# Fitting a minibinder to the loops of a bacterial peptidase

The site on this bacterial peptidase poses a mixed chemical problem. Built mostly from loops, it sets arginines beside aspartates and exposed backbone beside small nonpolar patches, so a binder has to match charge, hydrogen bonding and shape together. All structures and binding effects described here are computed predictions, not laboratory measurements.

Target sequence: MSPQGEEARPRATDIQREGSPVSSPATGLVVGTGAYVYDVVRPWGMLPPGHSFGLISHVAVDSADRVYFYQRKDPPILVFDREGNFLSGWGDGRLRDAHGIYVGPDDHLYVCNRDEHEVLELTPDGRIVLTLGQRGRPALQAPFNHPADVAVAANGDIYVADGYGNSAVHRFSAGGKHLGSWGMPGAARGQFTTPHGIWVDATDRVLVADRENNRVQLFSPEGDFYAEWSDLYHPMDIYVDPAGTVYVTDQIPRITMYSPDGRMLARGRPSAYGGHGVWGDSRGNLYLAEVNVNQVTKLARRPIA

Starting binder sequence: MVKIFKFPADKDFDEIKKEILRALKKYGIDVDPSKLILSPNFQFIQKNMNLFYDDDKDQFVLTIFLEED

Predicted structure:
């Protein structure tokens, strides 16, 4: 018996006393089933003194297992090593309304600056190399109106789930040429209601978390419908690992693991408020952005027995 | 031209709906009021406007697309 302080965060009444010490103990919780079993660690990520998290909308992990948080507070990009040590923060003043973040080829970042109606490609050190959409200028069923998420295919093509003000997916070349779009408001095949998460897997299937229609839809690169996966409740985000396992978070809250062909492999309820964003590291751990509580939860994967 | 209006969800949704309808009328946008049954996670899109509930900021967001004069 070795309880850690679950009440590490100051309560409002305690703040006026110069704050009680805050700690982030291992919770002792184990979640998941089958081959997908995890120890729950929250909050994860250690900031320097005098700093605090804002609303963390999404996370991404690069080829060196650096973990990026995208938040609605300056600095909007926070970077941590695999041990949770703070490395850097940047993007102040330019990245104002965090939503989706994706790590793509050459560890470039792709970010949705949602209320500015743009998607940016950034070098790992934060230099803007591509802008999609027109900052501050929403468009109707065209790039963009409050874009939610972004993913990049192996060939460099960029797919945007333009899902809050629009019901569309847009495809661009790596250089930013608009190649096509699909979708319209609704619940029929190929229609969307708040397409909130997107991923392009290794076989070039475009997976869309069609949040208010309680499904993930799968498409060709051109938007031809392949399949839908249901038995979800307001799916928020999709991550596909190198083995092809698909991870879907939803607003129950829970996380569901699917085989590439859509067979459910495992399910768990690791978060208090749902994984608004999810990504995995090279060791099979997962990171969940819990938007309503200003924190990231790490799911530390247990060895397969 | 584009107009964006934000309506915090800090009052009765029927009152918020009245504010939305007044904005639409001011800019001459016809909408069937029976299609604006406001709820959390709401989304409605038509040719000259869209309206959605922004659950991240607990507000409704109306975008009106106006023709140039």

The 69-residue binder meets the site with four strands and nearby loops. Each mutant is made from the parent, meaning the best design so far, and compared with it. Mutations are always in the binder.

## The central strands and neighbouring loops

In the F52A mutant, the bond with the target is predicted to be far weaker than in the parent. Binder F52, on strand 3, rests against target H146, Y164 and G165. With alanine there, the model finds no reliable bound arrangement, which suggests that the ring helps seat the binder. The starting design remains the parent.

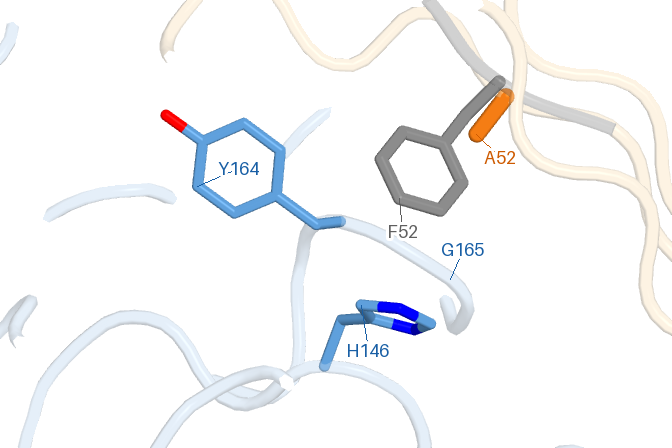
F52A beside target H146, Y164 and G165, with the old side chain gray, the new one orange and target residues blue. The close-ups each come from a single predicted structure, whose polar contacts are dashed; the text goes by what most predictions agree on, which may be fewer bonds.

The expected effect of N41E, I45V and D55I on affinity is strongly detrimental. In the parent, loop residues N41 and D55 hold target R211 by a hydrogen bond and a salt bridge, respectively, while I45 on strand 2 lies against target N166 and P185. N41 also touches target E212, which might repel a glutamate. The mutant cannot be placed with confidence, and no single mutation can be blamed.

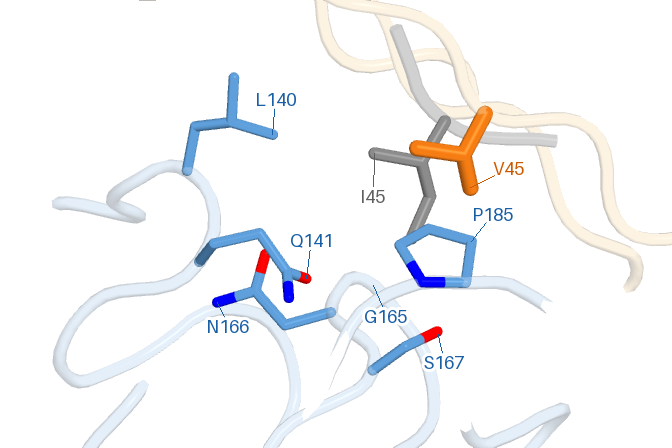
I45V among target residues including G165, N166 and P185.

Compared with the parent, the binder carrying K47R shows essentially no change in predicted affinity. Both lysine and arginine merely graze target L140 from this loop, and the charge is conserved. K47 stays.

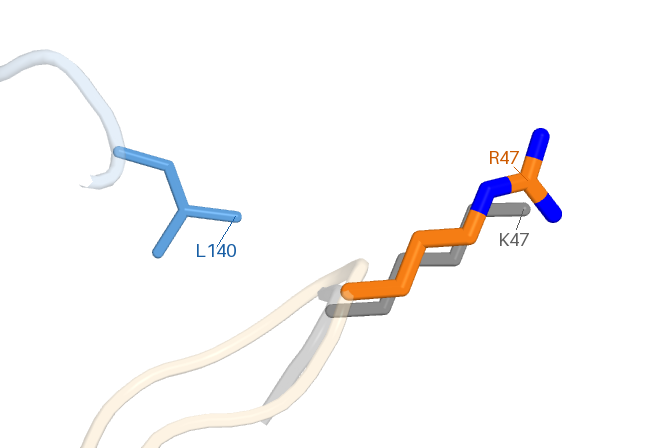
K47R near target L140.

Together, K6A, I45Q and D54E make the design a far poorer binder in the model. The parent's K6, on strand 1, forms a salt bridge with target D115, and D54, on strand 3, forms one with target R114. Alanine removes the first charge, glutamate lengthens the second, and glutamine makes position 45 polar. Without a dependable model of this complex, the new contacts are unknown, and the set is dropped.

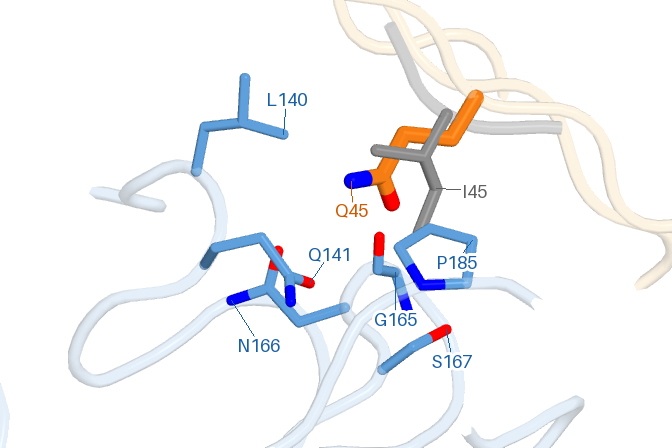
I45Q with target Q141, N166, P185 and their neighbours.

The N50S mutant shows much better predicted binding and becomes the parent. On strand 3, N50 hydrogen-bonds to target N145 and the backbone of G165. Serine keeps the N145 bond and still touches G165, but gives up the backbone bond. Meanwhile binder I45 gains contact with G165, and binder K57 is no longer close to the like charge of target R114. The smaller side chain may let the strands settle more comfortably against the target loop, outweighing the lost hydrogen bond.

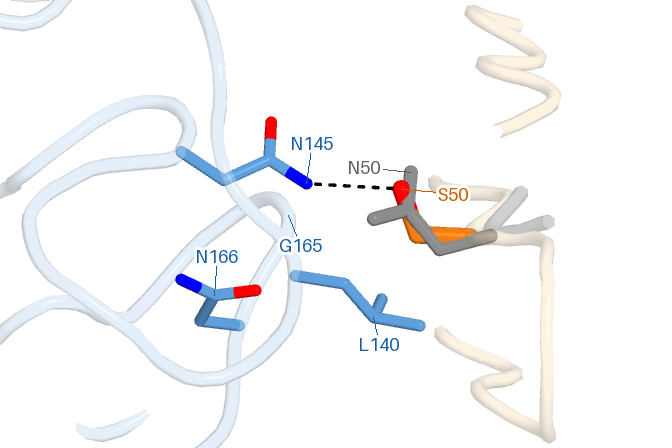
N50S beside target L140, N145, G165 and N166.

## Strand 2 and the target's exposed backbone

Engineered into the parent, Q43H, Q46I and N48F are predicted to loosen binding greatly. Binder Q43 hydrogen-bonds to target S167 and the backbone of G163, Y164, N166 and T194. Histidine keeps only a bond to T194 and leans on T193, while binder I45 loses its G165 contact. Positions 46 and 48 just brush target L140 before and after, so the broken network at 43 is the likeliest cause, though it is not isolated.

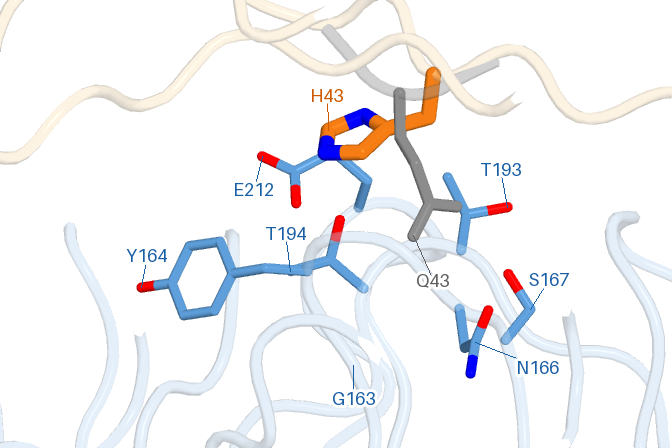
Q43H among target residues including G163, Y164, S167, T193 and T194.

With I45Q alone, the modelled bond with the target is weaker than in the parent. Isoleucine fits against target G165, N166, S167 and P185. Glutamine still touches P185 and adds hydrogen bonds to target Q141 and the G165 backbone, but leaves N166 and S167. The new bonds apparently do not repay the lost packing and the cost of stripping water from an amide. I45 stays.

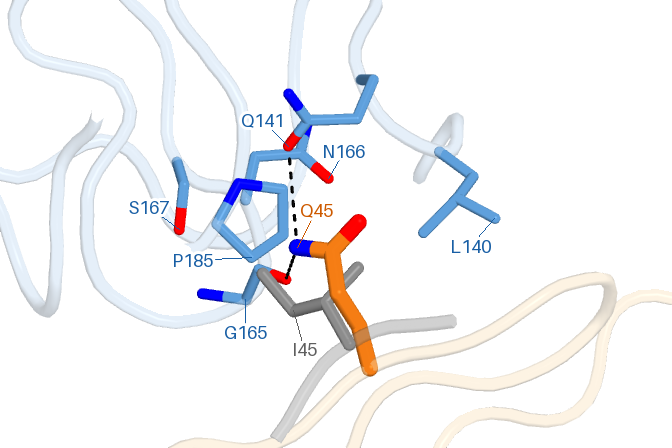
I45Q beside target Q141, G165, N166, S167 and P185.

The computed effect of N41S, Q43K and D56E on affinity is beneficial, and all three pass into the new parent. K43 keeps glutamine's bonds to target S167 and the G163, Y164 and N166 backbone, trades the T194 backbone for T193, and lies along Y164 and T193. An ammonium group is well suited to backbone carbonyls.

In the binder's loop, E56 retains aspartate's salt bridges to target R72 and R114 and adds hydrogen bonds to H99, Y164 and H276, plausibly through its longer reach. S41 only skims target E212, where asparagine made firmer contact. Binder I45 loses G165 and K57 again nears target R114, so not every contact improves. The credit cannot be divided among the mutations.

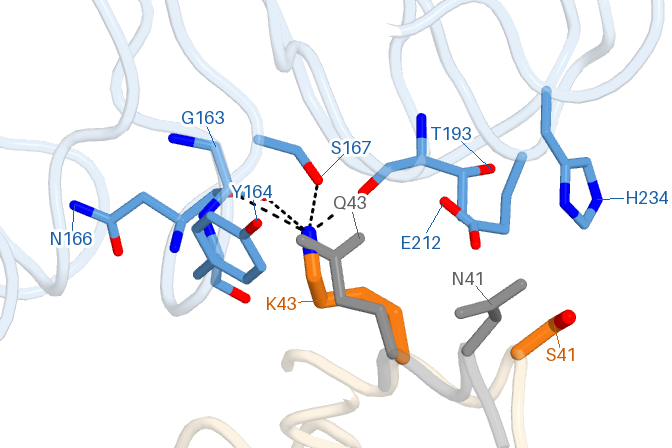
Q43K and N41S with target residues including G163, Y164, N166, T193 and E212.

## The periphery

Against this parent, the binder carrying R22E shows no appreciable change in expected affinity. Position 22, on helix 1, has no lasting contact with the target as either residue, which probably explains why even a charge reversal is tolerated. It is not carried forward.

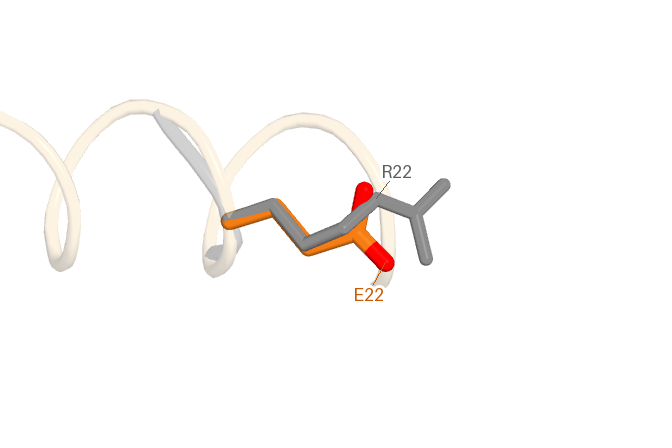
R22E, with no target residue close enough to draw.

K47P makes the design a roughly equivalent binder in the prediction. Proline, like lysine, has only glancing contact with target L140. Taken with K47R, this suggests that the loop position needs neither a particular shape nor a positive charge. The parent is unchanged.

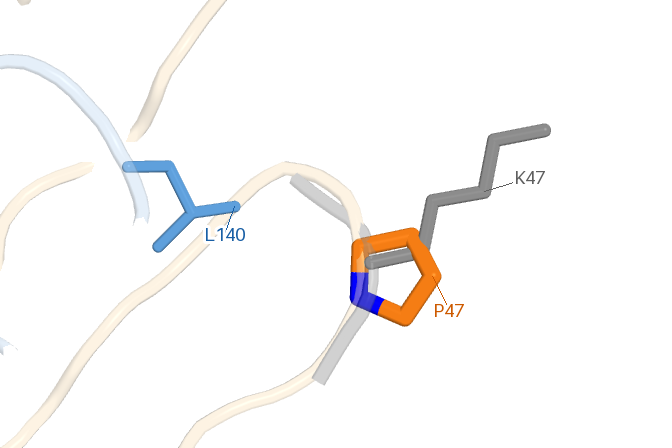
K47P near target L140.

## Strand 3 and the acidic loop

The F52I mutant shows far poorer predicted binding. Isoleucine still meets target Y164 and G165 but loses phenylalanine's contact with H146. Since alanine also fares badly here, nonpolar character alone seems insufficient, and the length and flat face of the ring probably matter.

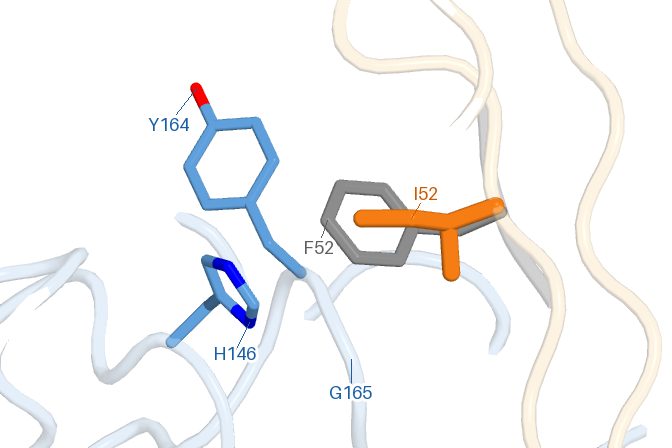
F52I against target H146, Y164 and G165.

Introduced together, N48Y, S50R and E56Y sharply loosen binding in the model. R50 lies against target L140 and G165 without serine's hydrogen bond to N145. Y56 keeps a bond to target H276 and touches target S57, R72, H99 and V291, but a neutral ring cannot replace the salt bridges to R72 and R114. Binder K43 also loses part of its network, while position 48 remains at the fringe of L140. Added bulk at 50 and lost charge at 56 are both plausible causes.

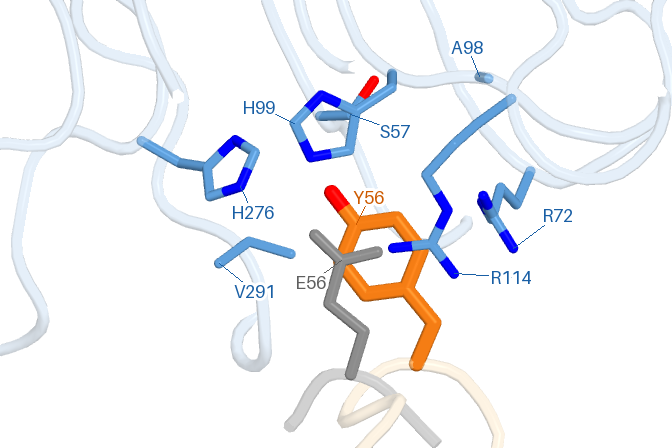
E56Y among target residues including R72, H99, R114 and H276.

In the mutant with V2M, K43S and S50Q, the predicted bond with the target is far weaker. M2, on strand 1, adds target R137 to valine's contact with P138. Q50 keeps the hydrogen bond to target N145 and adds others to N166 and the G165 backbone. S43, however, scarcely reaches target S167 and makes none of lysine's backbone bonds, and binder E56 loses target H276. The loss at 43 may dominate, although a larger residue at 50 could also cost something.

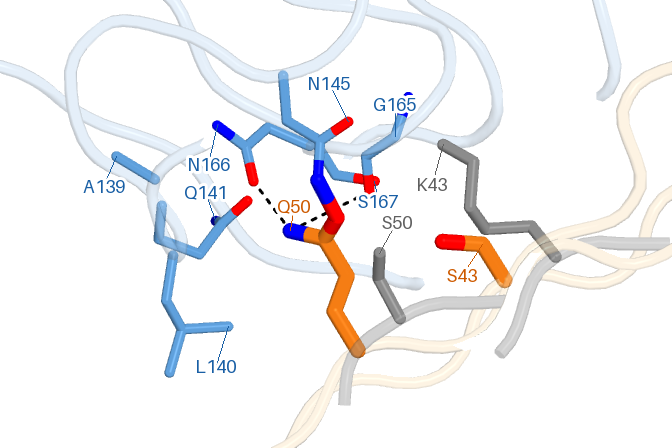
S50Q and K43S with target residues including N145, G165, N166 and S167.

## The nonpolar patch and the strands around it

For F65H, little or no effect on affinity is expected. On strand 4, F65 covers target P138, A139 and L140. Histidine keeps A139 and L140, so a smaller, more polar ring appears adequate here. The parent keeps F65.

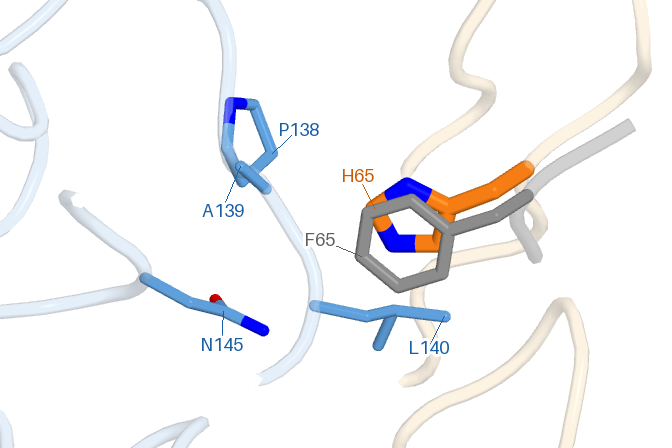
F65H beside target P138, A139, L140 and N145.

In comparison to the parent, the binder carrying I4R, K43M and F65L shows a large loss of predicted affinity. R4, on strand 1, preserves isoleucine's contact with target P138 and bonds to the G136 backbone. L65 retains only target L140. M43 touches target G165 and N166 but cannot donate lysine's hydrogen bonds, and binder S50 loses its bond to target N145. This fits a need for a donor at 43, though the other mutations may contribute.

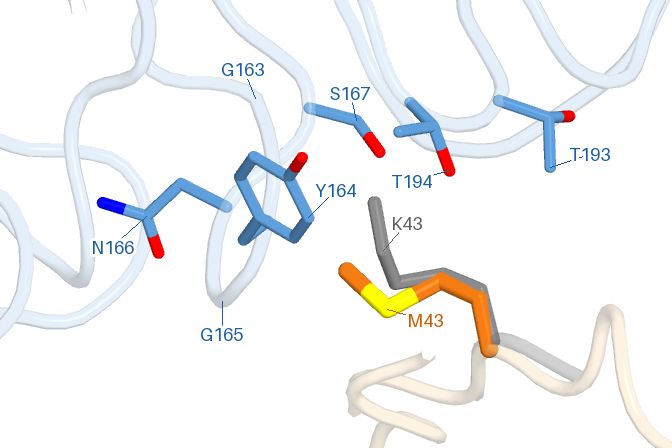
K43M with target G163 through S167, T193 and T194.

Relative to the parent, V2N, K43E and D54P are predicted to make a much poorer binder. No trustworthy complex emerges, so any explanation rests on the parent's contacts. Asparagine replaces a nonpolar partner of target P138, and glutamate offers negative charge where lysine donates hydrogen bonds to target backbone. Proline removes the salt bridge to target R114 and may distort strand 3.

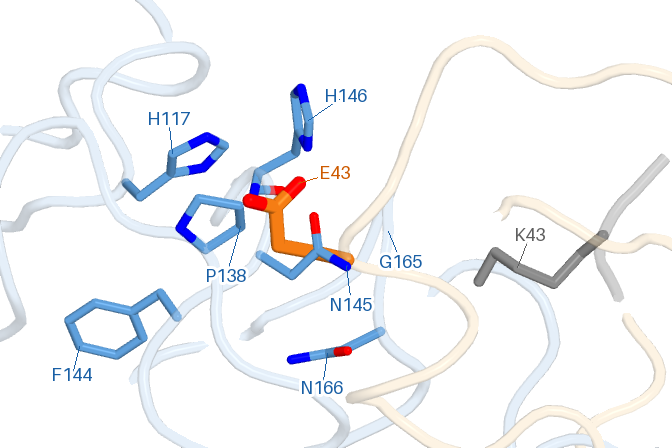
K43E laid onto the parent's pose, with target residues including N145, H146, G165 and N166.

The Q46N mutant shows practically unchanged binding in the model. Either amide at this strand 2 position hardly reaches target L140, so shortening it presumably gives up little. Q46 stays.

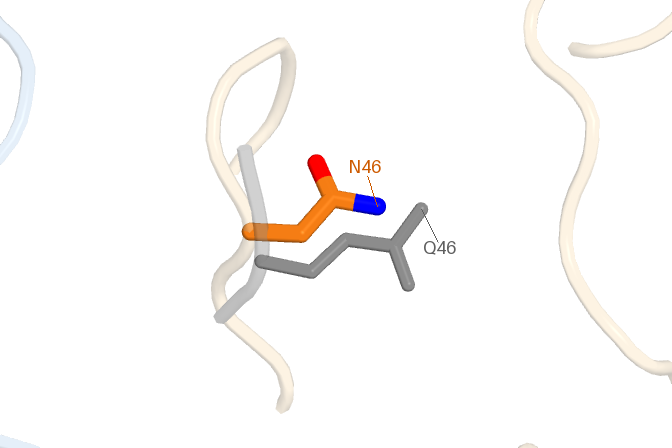
Q46N, with no target residue near enough to be shown.

## The whole interface

The best design carries N41S, Q43K, N50S and D56E. It is predicted to bind far better than the starting design, and its interface is modelled with confidence.

Final binder sequence: MVKIFKFPADKDFDEIKKEILRALKKYGIDVDPSKLILSPSFKFIQKNMSLFYDDEKDQFVLTIFLEED

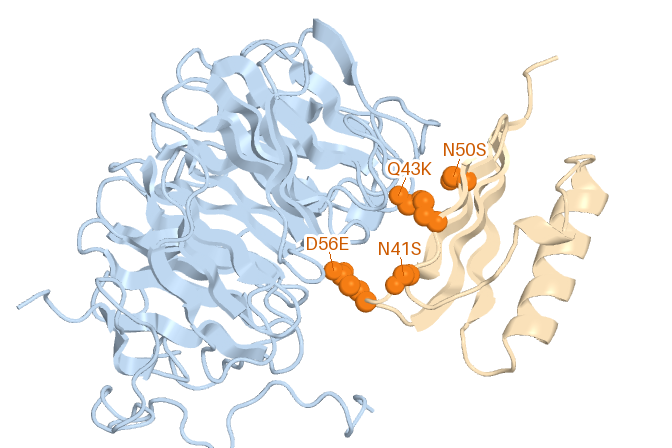
The final complex, with the target pale blue, the binder pale orange and side chains that differ from the start as orange spheres.

The predictions favor phenylalanine at binder position 52, spanning target H146, Y164 and G165, and a small hydrogen-bonding serine at 50, facing target N145. At 45 they prefer nonpolar isoleucine to glutamine against target N166 and P185. These preferences rest on single mutations.

Combined mutations point, less directly, to a long hydrogen-bond donor such as lysine at 43 for the target's loop backbone, and to glutamate at 56 for target R72, R114 and the nearby histidines. Binder D54 and D55 add salt bridges to target R114 and R211, respectively. Binder V2, I4, T63 and F65 cover the target's P138 to L140 patch, where histidine also serves at 65. Positions 22, 46 and 47 tolerate the single changes tried, without predicted gain.

The predictions argue against removing the ring at 52 or trading packing for polar contacts at 45. More tentatively, they disfavor bulk at 50, loss of the acids at 54 to 56, and short, aromatic, nonpolar or acidic residues at 43.